The target is a phage head closure protein from Myroides, or possibly one domain of it. The binder is a nanobody of 113 residues.

Target sequence: MAVRKPYIGQMDRKIKILKVVNSKDRVGQEKSIIEVYSEPWAKLHSDFGSEDIDMAVMSSVSRVYVIRWRSDIERDGFKMLIEDCGVRYNVVSVSQLGRRSHLILKCVNEQ

Starting nanobody: EVQLVESGGGVVQPGGSLRLSCVASRIISRIFTMAWYRQTPGNQRDWLATILSPEFIDYADSVKGRFTVSRDNAKNTVYLQMNSLRPEDTALYYCRDEDTGYWGQGTLVTVSS

Folding the sequences together gives this model.
């Protein structure tokens, strides 16, 4: 079986990567806001054979996305959210596929 | 927490084949990202291969075409099939859970006549 890497042609889904930014309201109190940081193309891996995530899956992971490698997302993605078709997910793991080729983003539903 | 145990190492002649196994303490699904590395004394561990699923596999150039990574989720095991082995493949071989950073203890492969 041929070894396959994700490519742009395999990425059929545009997602929003959201950054949590601390700011202050007009009375100086700390608050967090959510900003769109990037809108990359992604492959939704966990929908491959959808509804078939077995009991061996980390019980909270609901989505796995693959995007092209980016140093900023590799470094800071664990602090970010993904919005996909209006639904938000917290990124709980960022790992590489290969070396500076792609990133694997594992996510849980926003609580 | 994941405990990883590698096995299948041994002594083989150049050109030979070995299959390494990495058994995890919990079921490995297509969601976990697993990798193989190797290390010679005095050197850093070298990345060899990463597998998320049969669709998402990558290899280091030094082993591409000779090594094949696979997984069997029913057996909670990741494999490294090593063909056309060379003396420079002699090393301790480790599997790693790339999501957690945990390493196995390693299995020794020696390629010599």
């Amino acid at each position: 079986m041929a070894v396959r890497k994700p490519y742009i042609g395999q990425m059929d889904r545009k997602i929003k990567i959201l950054k949590v930014v601390n700011s202050k309201d007009r009375v100086g109190q700390e608050k967090s806001i959510i900003e769109v940081y990037s809108e990359p193309w992604a492959k939704l891996h966990s929908d491959f054979g959808s509804e078939d995530i077995d009991m061996a899956v980390m019980s909270s992971v609901s989505r796995v996305y693959v995007i092209r490698w980016r140093s900023d997302i590799e470094r800071d993605g664990f602090k970010m959210l993904i919005e996909d078709c209006g639904v938000r997910y917290n990124v709980v793991s960022v790992s590489q596929l290969g070396r500076r080729s792609h990133l694997i983003l594992k996510c849980v539903n926003e609580q | 927490e994941v405990q990883l145990v590698e096995s299948g190492g041994g002594v083989v002649q150049p050109g030979g084949s070995l299959r390494l196994s990495c058994v995890a303490s919990r079921i490995i699904s297509r969601i976990f990202t697993m990798a193989w590395y190797r290390q010679t004394p005095g050197n850093q561990r070298d990345w060899l291969a990463t597998i998320l699923s049969p669709e998402f596999i990558d290899y280091a150039d030094s082993v591409k075409g000779r090594f094949t990574v696979s997984r069997d989720n029913a057996k909670n095991t990741v494999y490294l099939q090593m063909n056309s082995l060379r003396p420079e493949d002699t090393a301790l071989y480790y599997c790693r859970d790339e999501d957690t950073g945990y390493w196995g203890q390693g299995t020794l492969v020696t390629v010599s006549s």

The site spans several strands of the target and their neighbouring loops. It mixes hydrophobic residues such as Val66, Leu97 and Ile104 with polar and charged ones such as His45, Ser93 and Lys106. Numbering runs sequentially along each chain and follows no antibody scheme. All structures and outcomes here come from computation, and none from experiment.

Each trial applies swaps to the nanobody and compares the result with the running best, which at first is the starting design.

## Trial 1: S53K and D99N

The binder's Ser53, in CDR2, grazes target His45. Its Asp99, in CDR3, hydrogen-bonds to target Ser93 and forms a salt bridge with Lys106.

The predicted effect is strongly negative, and no reliable pose emerges. Asparagine lacks the charge for that salt bridge, a plausible cause, though the new lysine may also interfere.

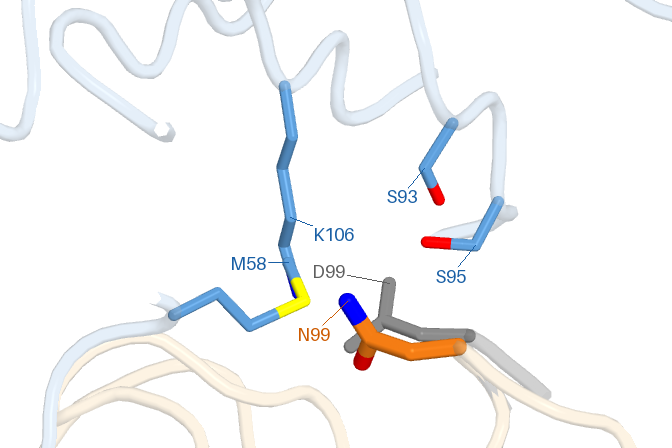
D99N near target Ser93, Ser95 and Lys106, with the old side chain in gray, the new one in orange and target residues in blue. In every panel, a dashed line is a polar contact in that particular model; the description keeps to bonds found in a majority of the models.

## Trial 2: F32L and D58E

In the binder, CDR1's Phe32 rests on target Met58, while CDR2's Asp58 lies against target Gly98 and pairs with Lys5.

The predicted effect is positive, and this becomes the running best. Leu32 only brushes target Lys106. Glu58 gives up the salt bridge but lies along target Leu97 and Gly98 and hydrogen-bonds to Ser101. Its extra methylene may provide the reach that this loop requires.

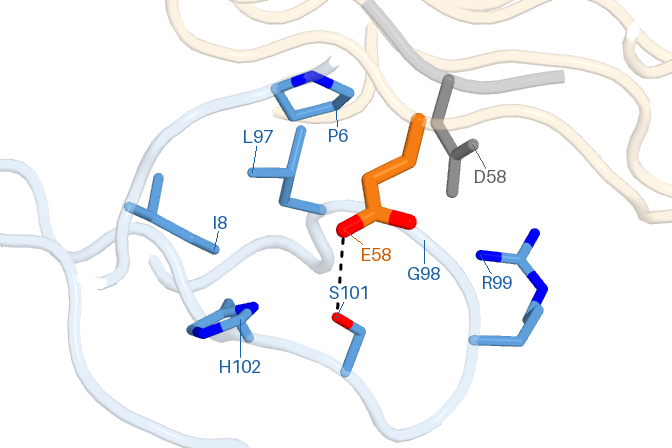
D58E beside target Leu97, Gly98 and Ser101.

## Trial 3: T33E and I57W

Binder Thr33, in CDR1, touches target Ile104 and hydrogen-bonds to Lys106. Binder Ile57, in CDR2, hardly reaches target Leu97.

The pair has a large negative predicted effect and leaves no dependable pose. A glutamate near a lysine looks attractive, but it may not fit where compact threonine does. The bulky tryptophan is another suspect.

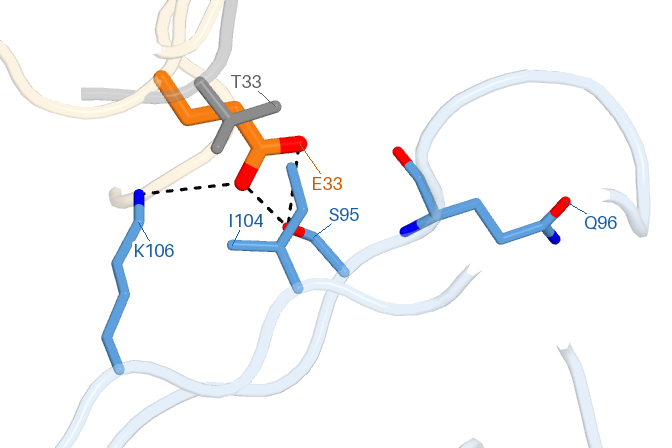
T33E with target Ser95, Ile104 and Lys106.

## Trial 4: F56W and I57Y

The binder's Phe56, in CDR2, sits against target Ile8, Lys43, His45, Val66 and Leu97. Its neighbour Ile57 skims that same Leu97.

The predicted effect is neutral, so the running best stands. In a shifted pose, Trp56 trades target Ile8 and His45 for Met11, and Tyr57 meets target Arg4. The larger rings seem to relocate contacts without improving them.

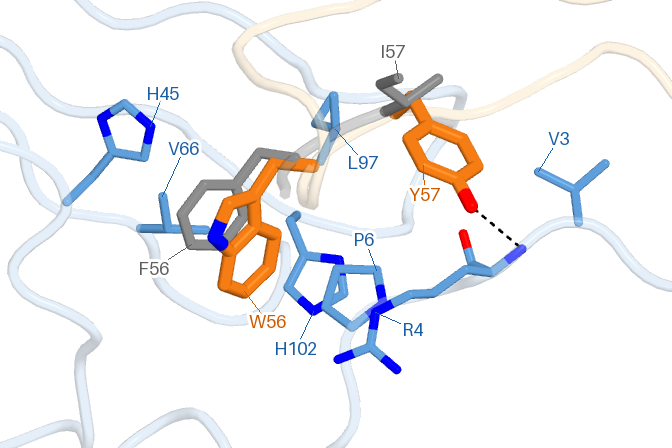
F56W and I57Y among target Arg4, His45, Val66 and Leu97.

## Trial 5: I27L, F56M and E58P

Binder Ile27, in CDR1, contacts target Asp54. Binder Phe56 covers the patch around target Val66 and Leu97, and binder Glu58 hydrogen-bonds to target Ser101.

Together they have a negative predicted effect. The pose moves, Leu27 loses steady contact, and Met56 lets go of target Val66 and Leu97. Pro58 touches target Leu97 but cannot make the hydrogen bond. Binder Tyr37 also loses its bond to target Arg99, so the cost is probably shared.

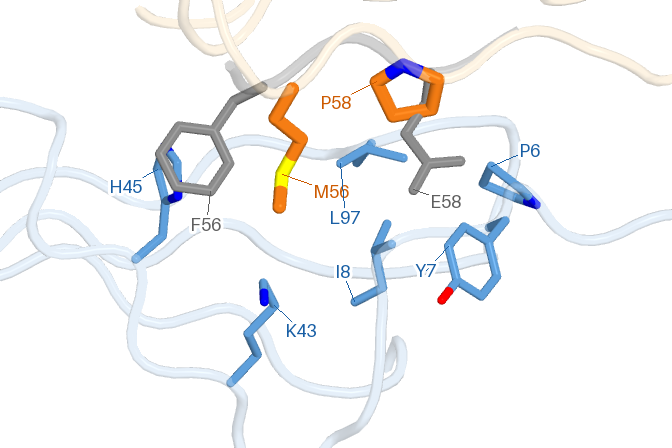
F56M and E58P near target Ile8, Lys43, His45 and Leu97.

## Trial 6: I28N and F56L

The binder's Ile28, in CDR1, has no lasting target contact, while its Phe56 spreads from target Ile8 and Lys43 to Leu97.

Here the predicted effect is positive, and both swaps are kept. Asn28 grazes target Val57 and Ser59, and Leu56 touches just His45 and Leu97 on the target. Nearby, binder Glu55 gains a salt bridge with target Lys43, and binder Thr33 settles onto target Ser95. Removing the ring may free Lys43 to pair with the glutamate.

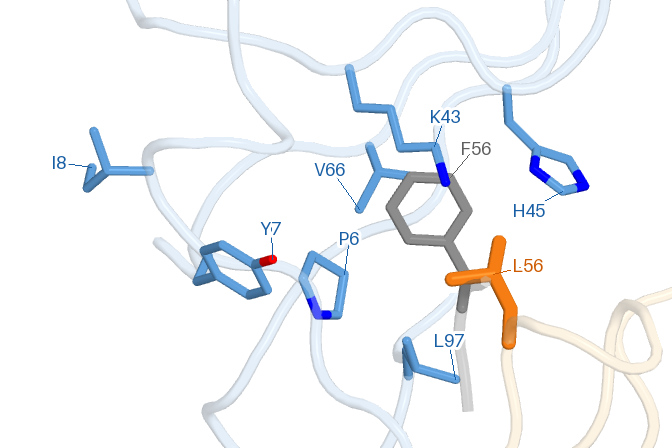
F56L with target Lys43, His45, Val66 and Leu97.

## Trial 7: L32S and L56F

Binder Leu32 makes glancing contact with target Lys106, and binder Leu56 lies on target His45 and Leu97.

The predicted effect comes out negative. Ser32 touches the target as lightly as leucine did. Phe56 adds contact with target Lys43 and Val66, but binder Glu55 loses its salt bridge and binder Thr33 its packing on target Ser95. The broader packing apparently fails to repay those losses.

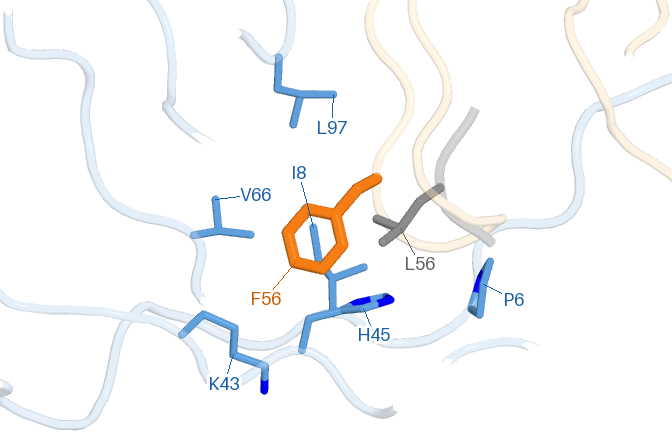
L56F facing target Lys43, His45, Val66 and Leu97.

## Trial 8: P54A and L56Y

Binder Pro54, in CDR2, holds no steady contact, and binder Leu56 rests on target His45 and Leu97.

This pair's predicted effect is negative. Ala54 brushes target Arg4, and Tyr56 extends to target Ile8 and Val66. Again an aromatic ring comes with loss of binder Glu55's salt bridge, although removing proline could also loosen the loop.

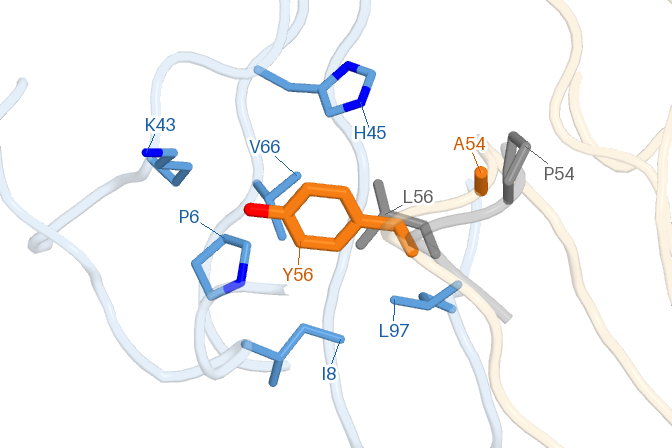
L56Y and P54A near target Ile8, Lys43, His45 and Val66.

## Trial 9: R30K, S53I and L56I

The binder's Arg30, in CDR1, leans on target Met58. Its Ser53 hydrogen-bonds to target His45, which its Leu56 touches along with Leu97.

The combined predicted effect is negative, even though Lys30 finds a salt bridge with target Glu51. Ile53 meets target His45 without a hydrogen bond, Ile56 keeps only target Leu97, and binder Glu55 parts from target Lys43. Isoleucine is the size of leucine but branches nearer the backbone, suggesting that shape matters at position 56.

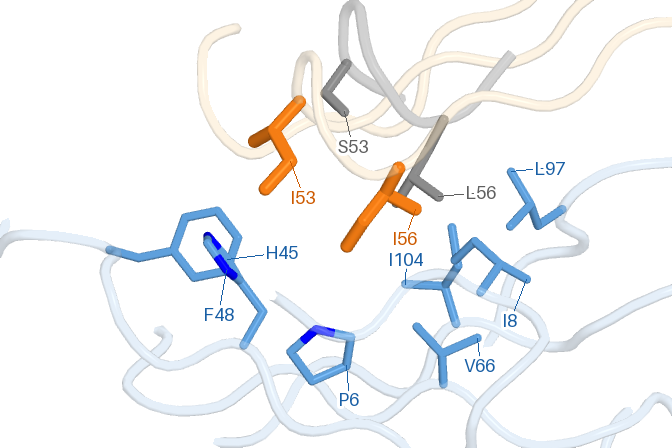
L56I and S53I beside target His45, Val66 and Leu97.

## Trial 10: T33A and L52V

Binder Thr33 hydrogen-bonds to target Ser95 and Lys106, and binder Leu52, in CDR2, packs against target Ile104.

The predicted effect is sharply negative, with no trustworthy pose. Alanine has no hydroxyl for those bonds, and valine may fall short of the target's isoleucine. Either loss could be responsible.

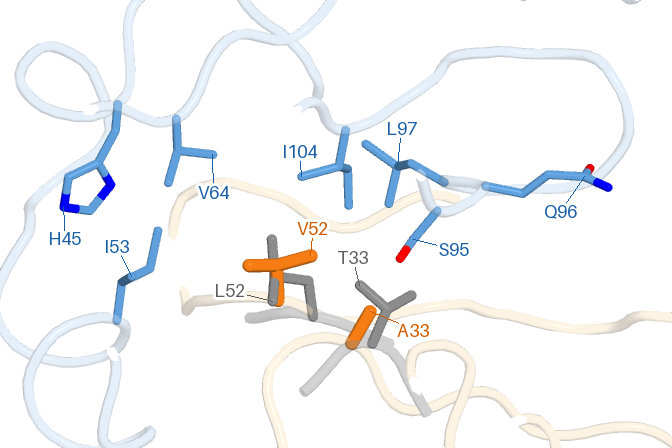
T33A and L52V with target Ser95, Leu97 and Ile104.

## Trial 11: L32I, T50V and L56Y

The binder's Leu32 skims target Lys106. Its Thr50, in CDR2, and its Leu56 both contact target Leu97, with Leu56 also on His45.

A large negative predicted effect follows, and the binder has no clear placement. L56Y retained a pose in trial 8, which casts suspicion on the other swaps or the combination. Valine mimics threonine's shape but lacks its hydroxyl, which may matter beside the target's loop.

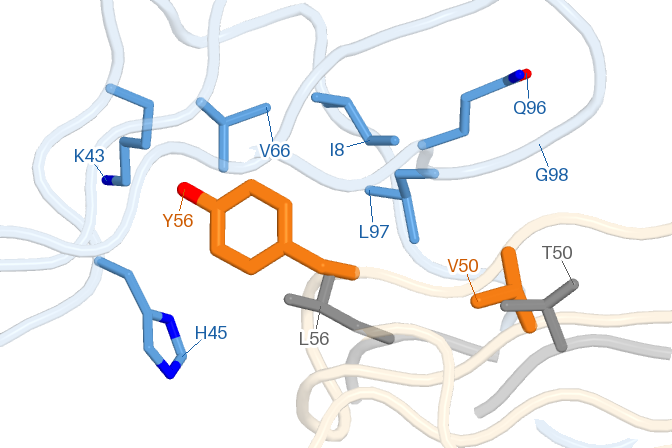
T50V and L56Y near target His45, Leu97 and Gly98.

## Trial 12: T33K and L52F

Binder Thr33 bonds to target Ser95 and Lys106, next to where binder Leu52 meets target Ile104.

The predicted effect is heavily negative, and the pose is unresolved. Both replacements are larger and may crowd the target's strands. Lys33 would also bring positive charge close to target Lys106, though glutamate's similar showing in trial 3 suggests that charge is not the whole story.

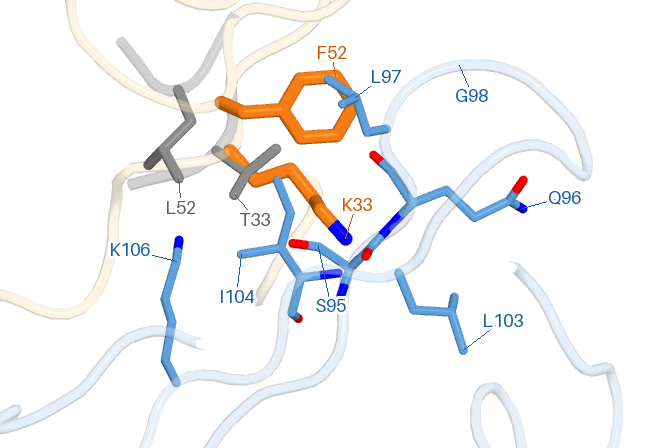
T33K and L52F against target Ser95, Ile104 and Lys106.

## Trial 13: N28I, L56F and E58D

Binder Asn28 grazes target Val57 and Ser59, binder Leu56 contacts target His45 and Leu97, and binder Glu58 lies along target Leu97 and Gly98.

Restoring these starting residues has a strongly negative predicted effect. The pose shifts, Ile28 has no stable contact, and Phe56 touches target Lys43 while binder Glu55 loses it. Asp58 keeps glutamate's packing partners. This variant differs from the trial 2 design only at position 58, so the size of the drop hints that glutamate is preferable there.

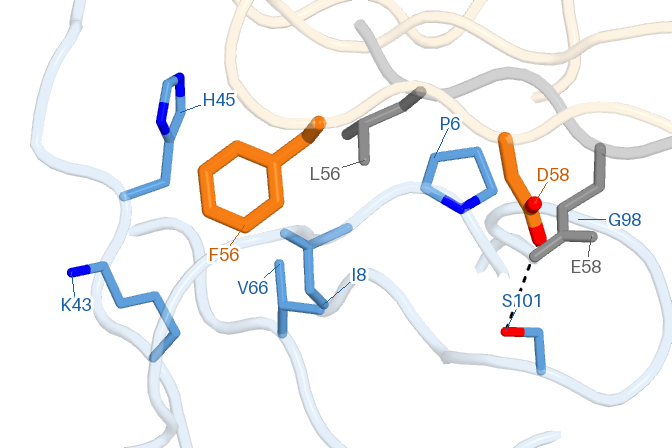
E58D and L56F with target Lys43, His45, Gly98 and Ser101.

## Trial 14: N28H, L56V and D99M

The binder's Asn28 lightly touches target Val57 and Ser59, and its Leu56 sits on target His45 and Leu97. Its Asp99 engages target Ser93 and Lys106.

The predicted effect is negative by a wide margin, without a credible pose. As in trial 1, position 99 loses its charge, which suggests that the salt bridge is an anchor. The shorter Val56 could contribute too.

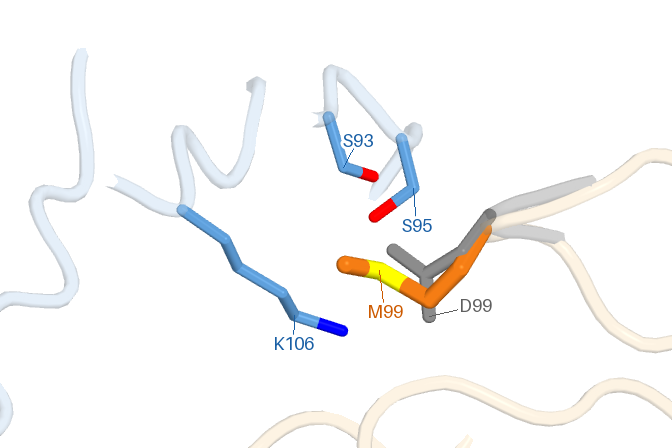
D99M near target Ser93, Ser95 and Lys106.

## Trial 15: R30W, L32S and Y59V

Binder Arg30 lies on target Met58, and binder Leu32 brushes target Lys106. Binder Tyr59, in CDR2, has no consistent contact.

The predicted effect is positive, making this the running best. Trp30 takes over target Val61 from binder Ile31, Ser32 stays peripheral, and Val59 makes no steady contact. In the shifted pose, binder Thr50 hydrogen-bonds to the backbone of target Gly98. That bond and the hydrophobic ring on valine may explain the gain, but no swap is tested alone.

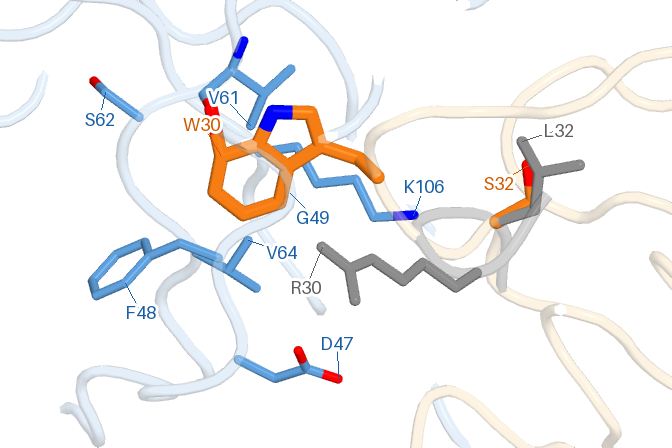
R30W and L32S near target Phe48, Val61 and Lys106.

## Trial 16: L56F and G101K

Binder Leu56 now reaches target Ile8, His45, Val66 and Leu97. Binder Gly101, in CDR3, has no regular partner.

These swaps have a negative predicted effect. Lys101 just grazes target Val94 and Ser95. Phe56 exchanges target Ile8 for Lys43, and binder Glu55 once more loses its salt bridge, consistent with the ring getting in its way.

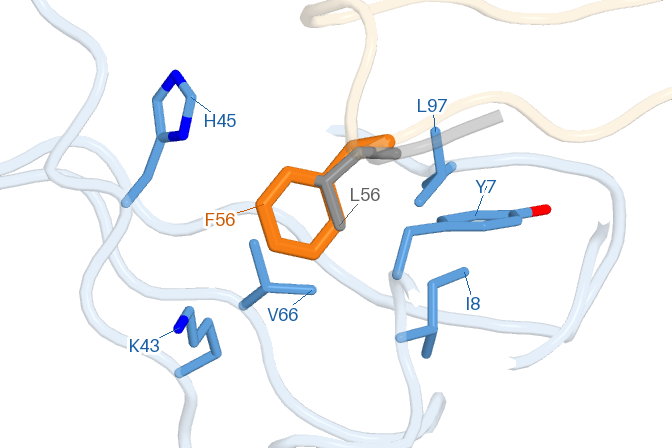
L56F among target Ile8, Lys43, His45 and Val66.

## Trial 17: I27Y, N28W and L52Y

The binder's Ile27 and Asn28 have no steady hold on the target, while its Leu52 rests on target Ile104.

The predicted effect is markedly negative, and no convincing pose is found. Of these positions, only 52 had a firm contact, so crowding by Tyr52 is a reasonable guess. The new rings in CDR1 might also distort that loop.

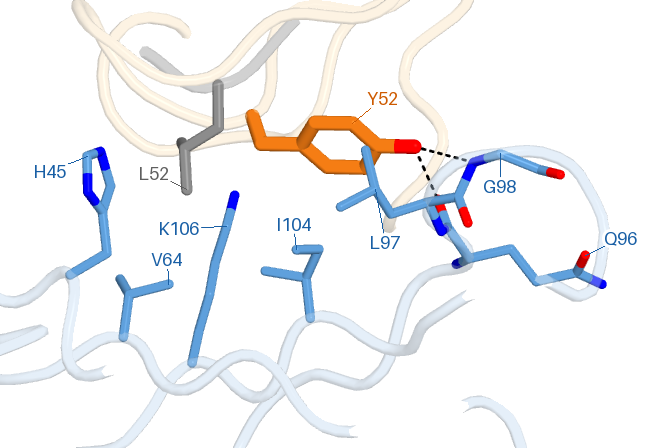
L52Y beside target His45, Val64 and Ile104.

## Trial 18: W30D and T33M

Binder Trp30 covers target Val61, and binder Thr33 hydrogen-bonds to target Ser95 and Lys106.

Their predicted effect is large and negative. Asp30 leaves the valine and barely reaches target His45 and Phe48. Met33 spreads over target Ser95, Gln96, Leu97 and Ile104 but loses threonine's hydrogen bonds, and binder Thr50's bond to target Gly98 goes too. Extra packing seems a poor substitute for these polar contacts.

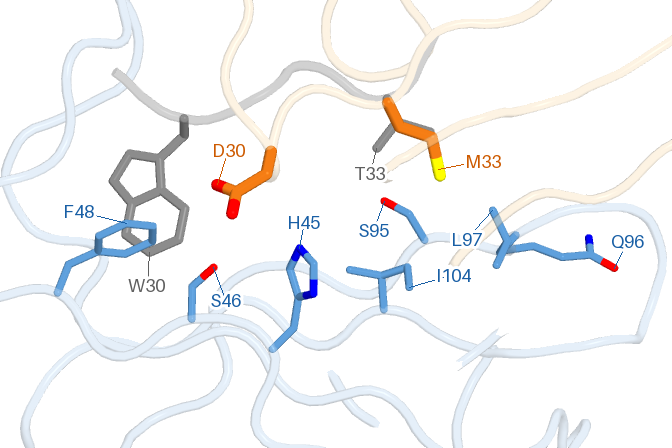
W30D and T33M with target His45, Phe48, Ser95 and Ile104.

## Trial 19: W30L and L56E

The binder's Trp30 sits on target Val61, and its Leu56 on target Ile8, His45, Val66 and Leu97.

The predicted effect is steeply negative. The pose shifts, and Leu30 has no lasting contact. Glu56 hydrogen-bonds to target His45 and takes Lys43 from binder Glu55, but loses target Val66. The salt bridge has merely moved, probably at the price of putting a charge on a partly hydrophobic patch.

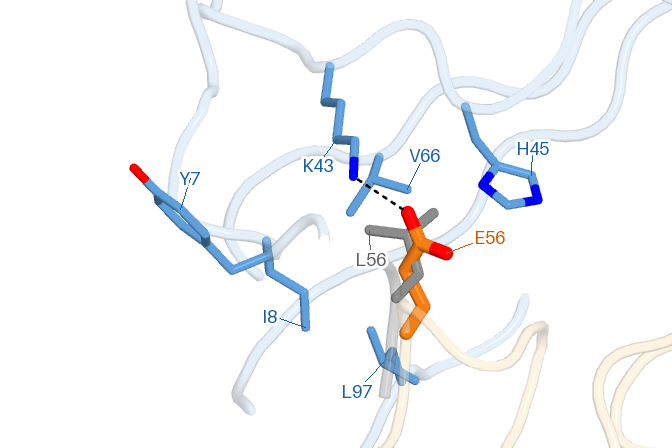
L56E facing target Ile8, Lys43, His45 and Leu97.

## What this target wants

The best design overall comes from trial 15 and carries I28N, R30W, L32S, F56L, D58E and Y59V. It is predicted to be far better than the start, with moderate confidence in the modelled interface.

Final nanobody: EVQLVESGGGVVQPGGSLRLSCVASRINSWISTMAWYRQTPGNQRDWLATILSPELIEVADSVKGRFTVSRDNAKNTVYLQMNSLRPEDTALYYCRDEDTGYWGQGTLVTVSS

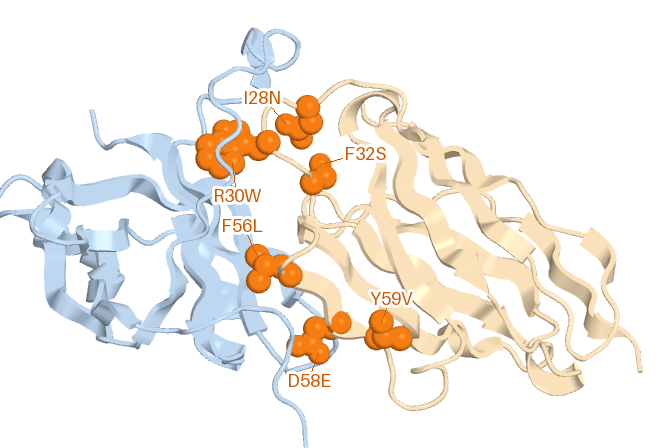
The final complex, with the target in pale blue, the binder in pale orange and side chains that differ from the start as orange spheres.

The predictions favor a polar anchor on the target's strands. Binder Thr33 and Asp99 both engage target Ser95 and Lys106, with Asp99 also bonding to Ser93 and the backbone of binder Ile31 to Lys106. Beside this anchor, they favor leucine at binder position 52, against target Ile104, and leucine at 56, on the patch around target His45, Val66 and Leu97. Leu56 goes with a salt bridge from binder Glu55 to target Lys43.

The target's loop from Leu97 to Ser101 is met by the binder's Thr50 and Glu58, which both pack and hydrogen-bond, and by its framework residues Tyr37 and Trp47. At the edge of the site, a large hydrophobic side chain, binder Trp30, appears to suit target Val61.

The predictions argue against replacing binder Thr33, resizing Leu52, neutralizing Asp99, or exchanging Leu56 for an aromatic, beta-branched or charged residue. Because the swaps came in groups, each preference is an inference. The recurring pattern is that added packing does not pay when it costs a well-placed hydrogen bond or salt bridge.